The target was a CoA-binding domain-containing protein from Fungi incertae sedis.

Target sequence: MASQTALLIREFFSSAEQKFAVVGASADRKKFGNLVLRWYQANGYPAVIAVNPKETTIESLPSVANLSSLPGKPSDYHVSIITPPTITQSVLEEAHKNGIRRVWLQPGAESPAALEYANSNGIKIIAGGPCVLENGIPSAQL

Starting nanobody sequence: QVQLQESGGGLVQAGGSLRLSCAASGSTDGILLMGWYRQAPGKQREFVAISGRRRKMYAGSVKGRFTISRDNAKNTVYLQMNSLEPEDTAVYYCNVKKGLDMYWGQGTQVTVSA

The predicted pose of the binder on its target:
């Protein structure tokens, strides 16, 4: 039987065609935000979009300034979030405004306020320890 | 704070092998990932191999030649480097992720001669 977290992760990777974005993506290869972006590339999600207002591309992937600028319908995206906890709620507010329903707070990005916001606004949230590198589902395994 | 101590670098002939080790000490509870990056002269520091609790990830250029392993009881990560090529010449840095933070060792030089 799958845990609630395992079910949330499975639903986060609903199909190989699912669209993903990474808030806190980084062009700096020393940063976790770069590694998460590369994880998506390496594991069968090559259309992943970086969200970083200071870059137009990261690792040859498009980078957009914010969630409202995601290509197509922003609401089609599941979003990994790598931000300091003090910023994370504002990212969730932006996600909610854009109809984004599934987010994954990478370890270190959580705050009680962000978790409460997500629950109160119907955002399905992965948090509390799981990271995409350890727990993400390669598209070949869907 | 997490402190990292690398060892095992050196000079090796192409086709040879080296094994790198890195021990983490200090505030080591909550370490999520341990791994290795490298930096060749004039290039960005870049990912080589990362190990979680069960899962391992490799850069494409080293897959099949390098093996990462981890001893969680000792908070130590290893990199077995086989079939070394001159292009593997770099300073190799141990890295751990705890929370949002990435911690780095001082680096160990690996030089692969033709």
């Amino acid at each position: 039987m799958a845990s609630q977290t395992a079910l949330l992760i499975r639903e986060f990777f609903s199909s190989a065609e699912q669209k993903f974005a990474v808030v806190g993506a980084s062009a700096d290869r020393k940063k976790f935000g770069n590694l998460v972006l590369r994880w998506y590339q390496a594991n069968g999600y090559p259309a992943v979009i970086a969200v970083n207002p200071k870059e137009t591309t990261i690792e040859s992937l498009p980078s957009v300034a914010n969630l409202s600028s995601l290509p197509g319908k922003p609401s089609d995206y599941h979003v990994s979030i790598i931000t300091p906890p003090t910023i994370t709620q504002s990212v969730l507010e932006e996600a909610h405004k854009n109809g984004i329903r599934r987010v994954w707070l990478q370890p270190g990005a959580e705050s009680p306020a962000a978790l409460e916001y997500a629950n109160s606004n119907g955002i399905k949230i992965i948090a509390g320890g799981p990271c995409v590198l350890e727990n993400g589902i390669p598209s070949a395994q869907l | 704070q997490v402190q990292l101590q690398e060892s095992g670098g050196g000079l090796v002939q192409a086709g040879g092998s080296l094994r790198l080790s890195c021990a983490a000490s200090g505030s080591t509870d909550g370490i999520l990932l341990m791994g290795w990056y490298r930096q060749a002269p004039g290039k960005q520091r870049e990912f080589v191999a990362i190990s979680g609790r069960r899962r391992k990830m490799y850069a494409g250029s080293v897959k099949g030649r390098f093996t990462i392993s981890r001893d969680n009881a000792k908070n130590t990560v290893y990199l077995q480097m086989n079939s070394l090529e001159p292009e593997d010449t770099a300073v190799y840095y141990c890295n751990v992720k705890k929370g949002l933070d990435m911690y780095w060792g001082q680096g160990t030089q690996v030089t692969v001669s033709a």

All structures and effects on binding described here were computed predictions, not laboratory measurements.

The first trial combined R53K, M57Y and M102L and was predicted to diminish binding greatly. In the starting design, the initial template, CDR2 residue Arg53 hydrogen-bonded through its backbone to target Glu134, Met57 rested on target Trp39, and CDR3 residue Met102 grazed target Lys30 and Phe32. The variant could not be placed reliably, leaving the cause unresolved.

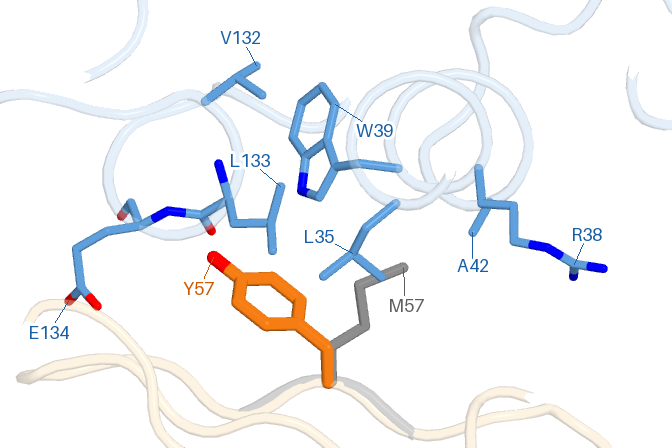
M57Y overlaid on the template pose near target Leu35, Trp39 and Ala42, with the old side chain gray, the new one orange and target residues blue. Here and below, any dashes link polar atoms that lie close in one sampled model; the text follows the consensus of the predictions, so the two can differ.

Trial 2 introduced G99Q, L100I and M102L into CDR3, and predicted binding diminished sharply. Binder Gly99 had skimmed target Pro107 and Gly108, while Leu100 lay against target Thr83, Pro84 and Gly108. No dependable complex emerged, perhaps because glutamine needed more room than glycine.

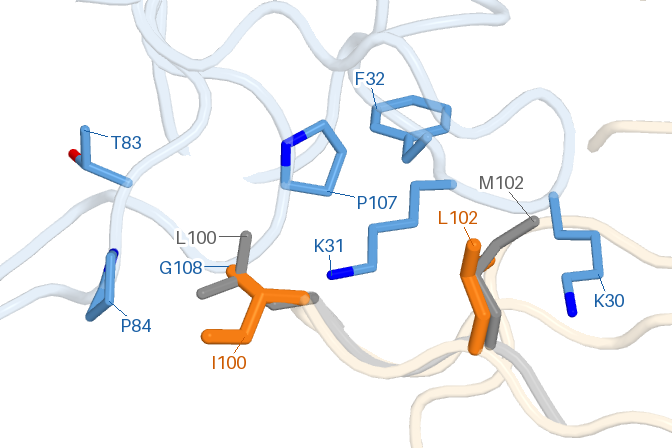
L100I and M102L near target Phe32, Pro84 and Gly108.

Trial 3, with K97I, G99Y and M102F, was also predicted to diminish binding severely. CDR3 residue Lys97 had contacted target Phe32 and hydrogen-bonded to the backbone of target Pro107. An isoleucine side chain could not supply that bond, and the new aromatic rings may have crowded the loop, but the pose was too uncertain to tell.

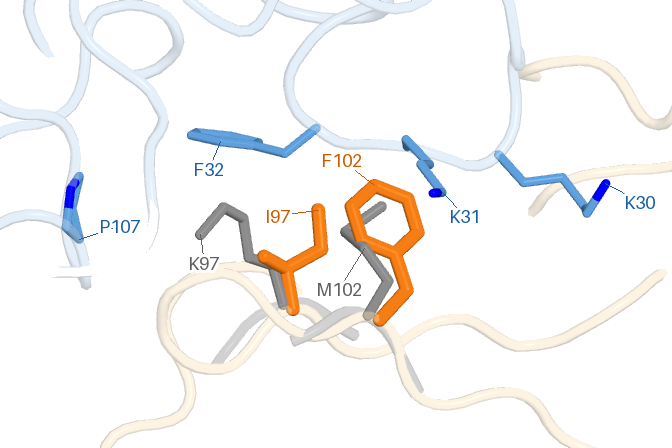
M102F and K97I beside target Lys30, Lys31, Phe32 and Pro107.

In trial 4, I50F, G52R and L100V greatly diminished predicted binding. In CDR2, Ile50 had touched Leu35 on a target helix, and Gly52 had sat just within reach of target Glu134. Enlarging both may have obstructed the approach, although no trustworthy pose was available to separate this from the shortening of binder Leu100.

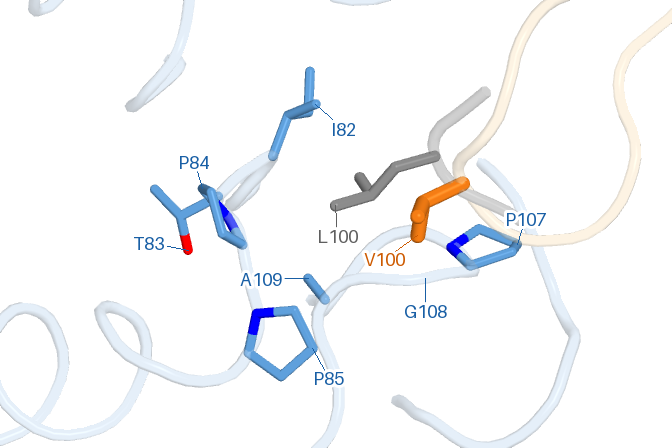
L100V overlaid on the template pose near target Thr83, Pro84 and Gly108.

L33W, M57Y and G99I followed in trial 5, with a large predicted loss of binding. CDR1 residue Leu33 had leaned on target Phe32, as Met57 had on target Trp39. Every mutation added bulk, which plausibly disrupted these nonpolar contacts, and the variant found no convincing position.

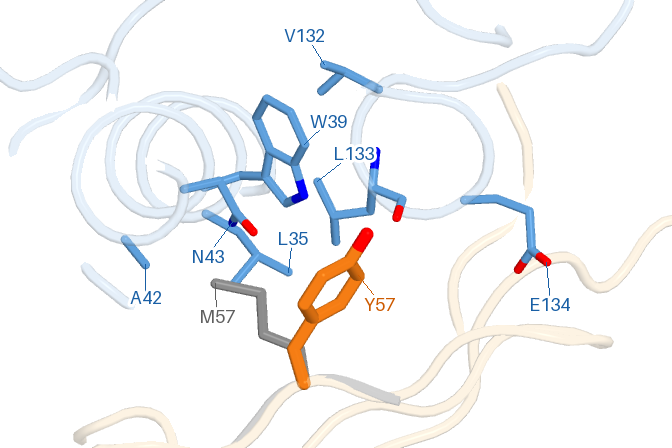
M57Y overlaid on the template pose near target Trp39, Ala42 and Asn43.

Trial 6 paired R53L with K97Y and was predicted to diminish binding. Binder Leu53 retained the backbone hydrogen bond to target Glu134, which therefore did not require arginine. Binder Tyr97 lay against target Phe32 and Leu35 but gave up the bond to Pro107. Elsewhere, binder Met102 gained packing on target Lys30 and Lys31, whereas binder Ile50 lost target Leu35, Leu100 lost target Pro84, and Arg55 lost its backbone bond to target Glu134. The tyrosine ring may have made its own contacts at the expense of the surrounding fit.

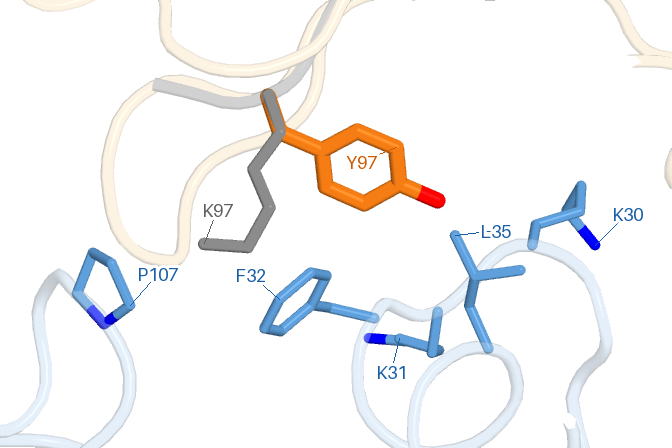
K97Y with target Phe32, Leu35 and Pro107.

With L32I, M57F and G99V in trial 7, predicted binding diminished steeply. CDR1 residue Leu32 had nestled against target Pro107 and Cys131. No reliable pose remained, and although the replacements were all nonpolar, their branching or rigidity may have fitted poorly.

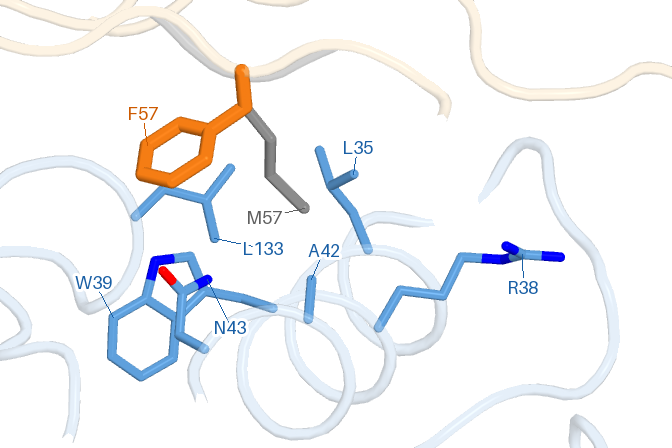
M57F overlaid on the template pose near target Leu35, Trp39 and Ala42.

Trial 8 combined R54T with K97A and was predicted to boost binding greatly. In CDR2, Thr54 kept the backbone hydrogen bond to target Glu134 and added one from its side chain, a short hydroxyl donor being well suited to glutamate. Binder Ala97 still touched target Phe32 but lost the bond to Pro107. Binder Leu33 now reached target Leu133, and Met102 settled against target Lys31 and Phe32, although Arg55 lost its bond to the backbone of target Leu133 and Leu100 left target Pro84. Removing a long, positive side chain near the target's lysines may have eased the fit, but neither mutation was tested alone. This variant became the template.

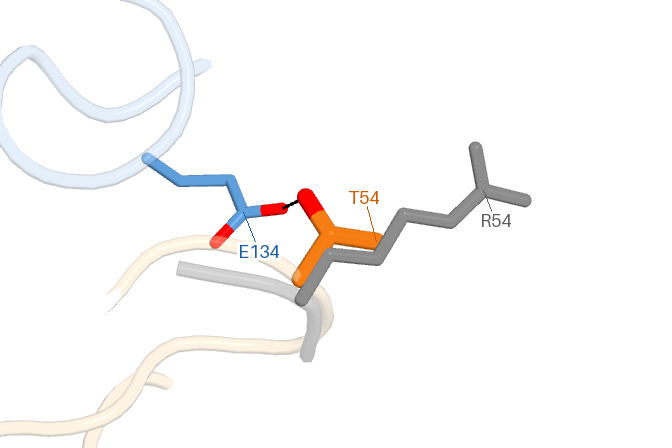
R54T beside target Glu134.

Against that template, T54Y, R55L and L100T in trial 9 were predicted to diminish binding severely. Binder Arg55 had hydrogen-bonded to the target backbone at Glu134 and Gly136, which a leucine side chain could not do. The Thr54 hydroxyl was also removed, and a smaller, polar residue replaced Leu100 beside target Ile82, Thr83, Gly108 and Ala109. Any of these changes could have accounted for the lack of a credible complex.

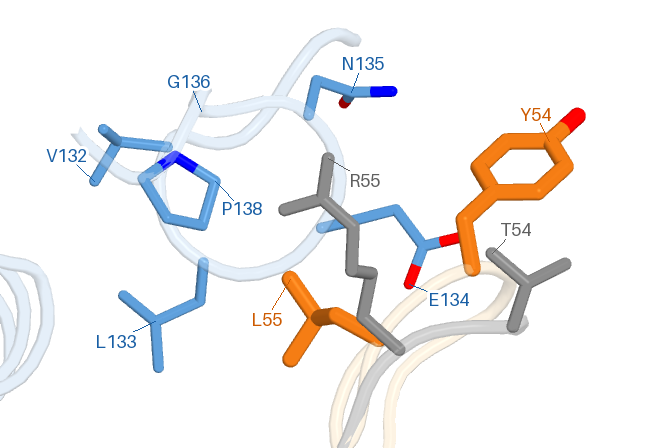
R55L and T54Y overlaid on the template pose near target Glu134, Asn135 and Gly136.

Trial 10 tested G52N, R55K and L100Y, which strongly diminished predicted binding and left the pose undefined. Lysine preserved the charge of binder Arg55 but lacked the branched guanidinium group suited to bridging the target backbone at Glu134 and Gly136. Added bulk at the other positions was an equally possible cause.

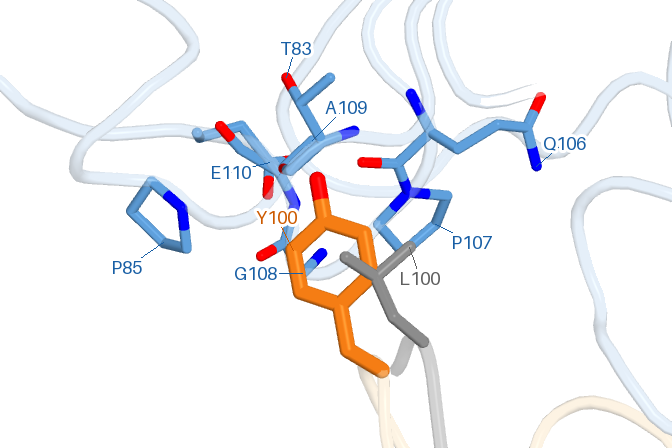
L100Y overlaid on the template pose near target Thr83, Gly108 and Ala109.

In trial 11, R53K, L100I and M102L were predicted to boost binding. Binder Lys53 kept the backbone bond to target Glu134, Ile100 exchanged target Thr83 for Pro84, and Leu102 stayed on target Lys31 and Phe32. Framework residues Gln44 and Arg45 gained hydrogen bonds to target Arg29, and binder Arg55 recovered its bond to target Leu133, while Leu32 lost target Cys131. These conservative mutations were carried forward in the new template. Their tolerance here cast suspicion on M57Y and G99Q in trials 1 and 2, although the template had since changed.

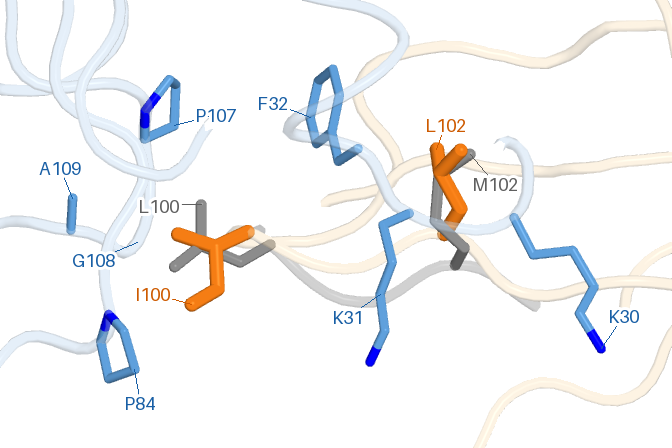
L100I and M102L with target Lys31, Phe32, Pro84 and Ala109.

Trial 12 brought in L33V, A97Y and I100W, and modelled binding was greatly diminished. Binder Leu33 had spanned target Phe32 and Leu133, with Ala97 also on Phe32. The variant lacked a dependable pose, but the result agreed with trial 6 in suggesting that a ring at binder position 97 fitted poorly. The shorter valine or bulky tryptophan may also have contributed.

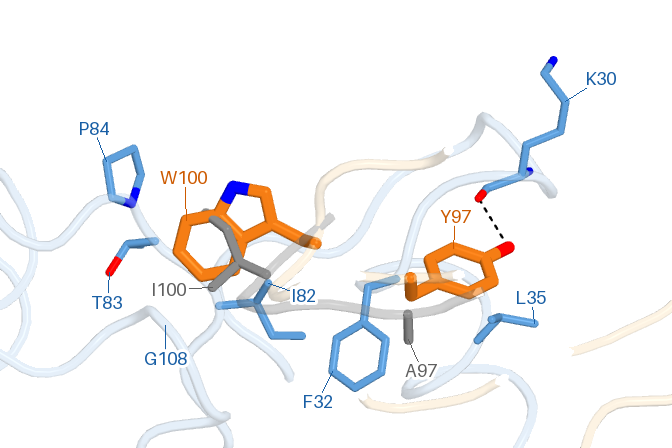
I100W and A97Y near target Phe32, Leu35, Ile82 and Pro84.

I50V, I100G and L102M, combined in trial 13, boosted predicted binding and gave the next template. Binder Gly100 gave up packing on target Ile82, Pro84, Gly108 and Ala109 and formed a backbone-to-backbone hydrogen bond with Pro107, possibly enabled by glycine's flexibility. Binder Val50 only brushed target Leu35, while framework Phe47 gained contact with target Leu35 and Arg38. The restored Met102 remained on target Lys31 and Phe32. Binder Leu33 and Ala97 lost their packing on target Phe32, and Arg55 its bond to target Leu133, so the gain seemed to reflect a resettling of the interface.

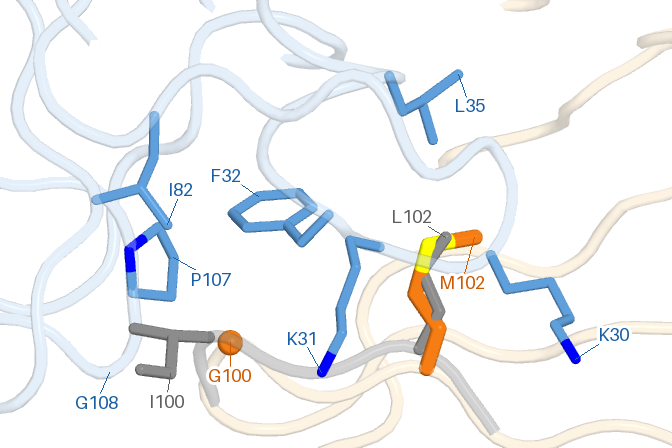
I100G and L102M near target Lys31, Phe32, Pro107 and Gly108.

Trial 14 applied T54A, G99V and M102I and was predicted to diminish binding sharply. Alanine removed the binder hydroxyl that had bonded to target Glu134, while valine and isoleucine put branched side chains near target Pro107 and Phe32, respectively. With no reliable placement, these effects could not be separated.

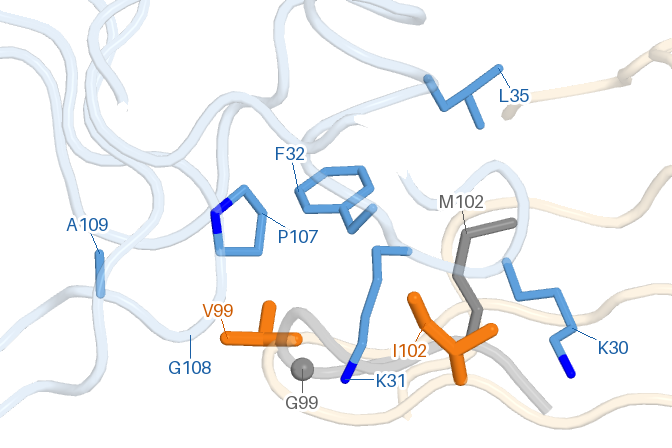
M102I and G99V overlaid on the template pose near target Lys31, Phe32 and Pro107.

For T54R and R55Y in trial 15, the prediction was greatly diminished binding, with no well-defined complex. Arginine at binder position 54 had supported a pose in the starting design, so the loss of Arg55, which had bonded to the backbone of target Gly136, was the likelier cause. Losing the threonine bond to target Glu134 may have compounded it.

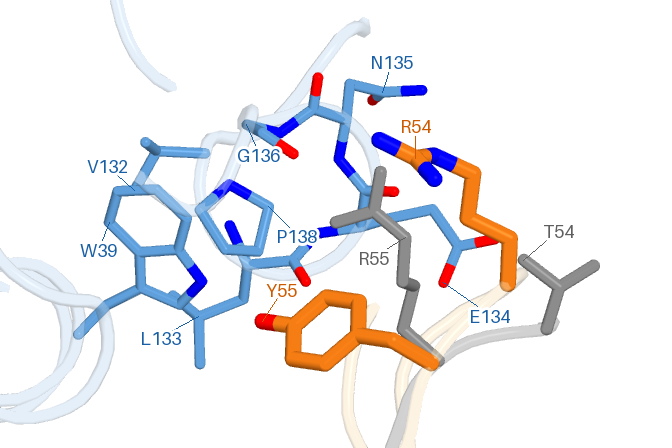
R55Y and T54R overlaid on the template pose near target Glu134, Asn135 and Gly136.

Trial 16 altered CDR2 with T54N, R55D and M57I, and expected binding diminished severely. Aspartate brought a negative charge near target Glu134, where repulsion was plausible, and isoleucine replaced a flexible methionine that had lain across target Trp39 and Ala42. The new contacts could not be established.

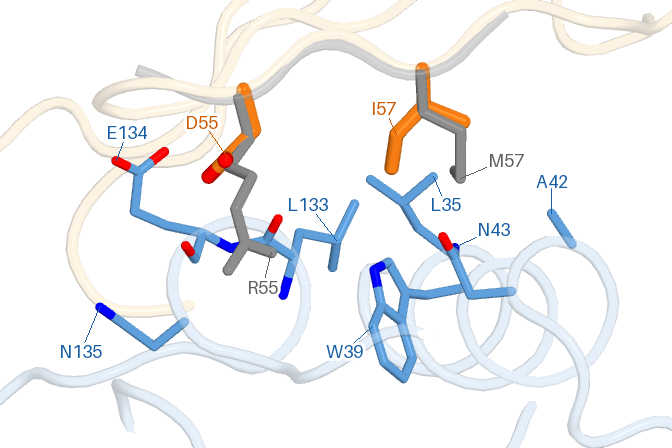
R55D and M57I overlaid on the template pose near target Trp39, Ala42 and Glu134.

In trial 17, L32F, G52D and G100H were predicted to diminish binding greatly. Binder Leu32 had contacted target Pro107 and Cys131, and Gly100 had bonded to target Pro107. Rings at both positions may have crowded that proline, and Asp52 may have repelled target Glu134, but the pose was too doubtful to confirm either idea.

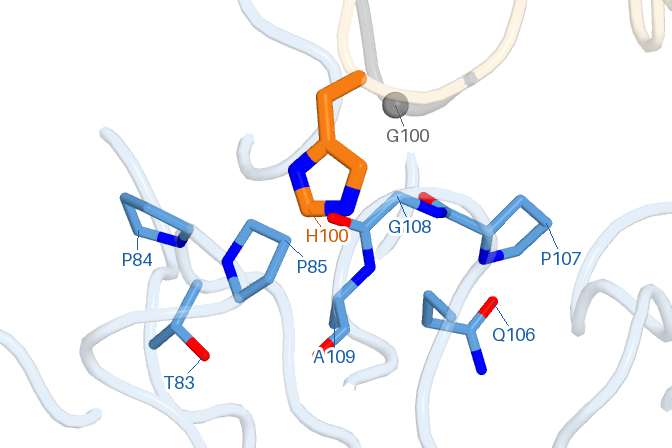
G100H overlaid on the template pose near target Pro84, Pro107 and Gly108.

The best design overall was that of trial 13, which differed from the start by I50V, R53K, R54T, K97A and L100G. It had a confidently modelled interface and was predicted to bind far better than the starting nanobody.

Final sequence: QVQLQESGGGLVQAGGSLRLSCAASGSTDGILLMGWYRQAPGKQREFVAVSGKTRKMYAGSVKGRFTISRDNAKNTVYLQMNSLEPEDTAVYYCNVAKGGDMYWGQGTQVTVSA

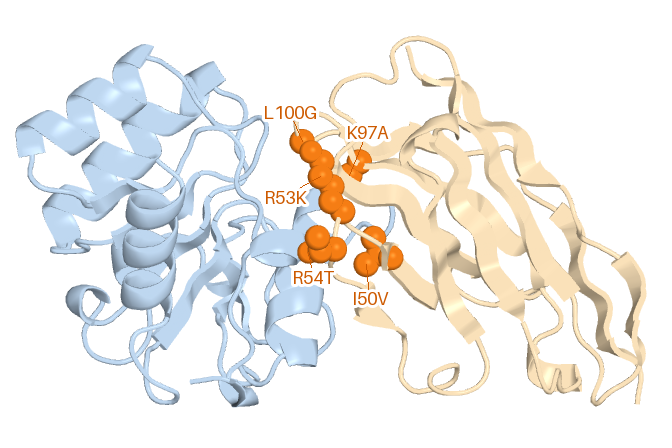
The final complex, with the target pale blue, the binder pale orange and side chains that differ from the start as orange spheres.

The predictions favored a binder whose backbone at positions 53 to 55 engaged target Glu134, with a short hydroxyl side chain at 54 and arginine at 55 reaching the target backbone. Nonpolar binder residues supplied most of the packing: Leu32 on target Pro107 and Cys131, Leu33 on target Leu133, Phe47 on target Leu35 and Arg38, Met57 on target Trp39 and Ala42, and methionine or leucine at 102 on target Lys31 and Phe32. Framework Arg45 and Trp104 held the target loop at Arg29 and Lys30. Small residues were favored at binder positions 50, 97 and 100, the last bonding through its backbone to target Pro107. The predictions disfavored variants that replaced binder Gly52, Arg55, Met57 or Gly99, placed aromatic rings at 97 or 100, or added acidic residues near target Glu134, although each of these changes was tested only alongside others.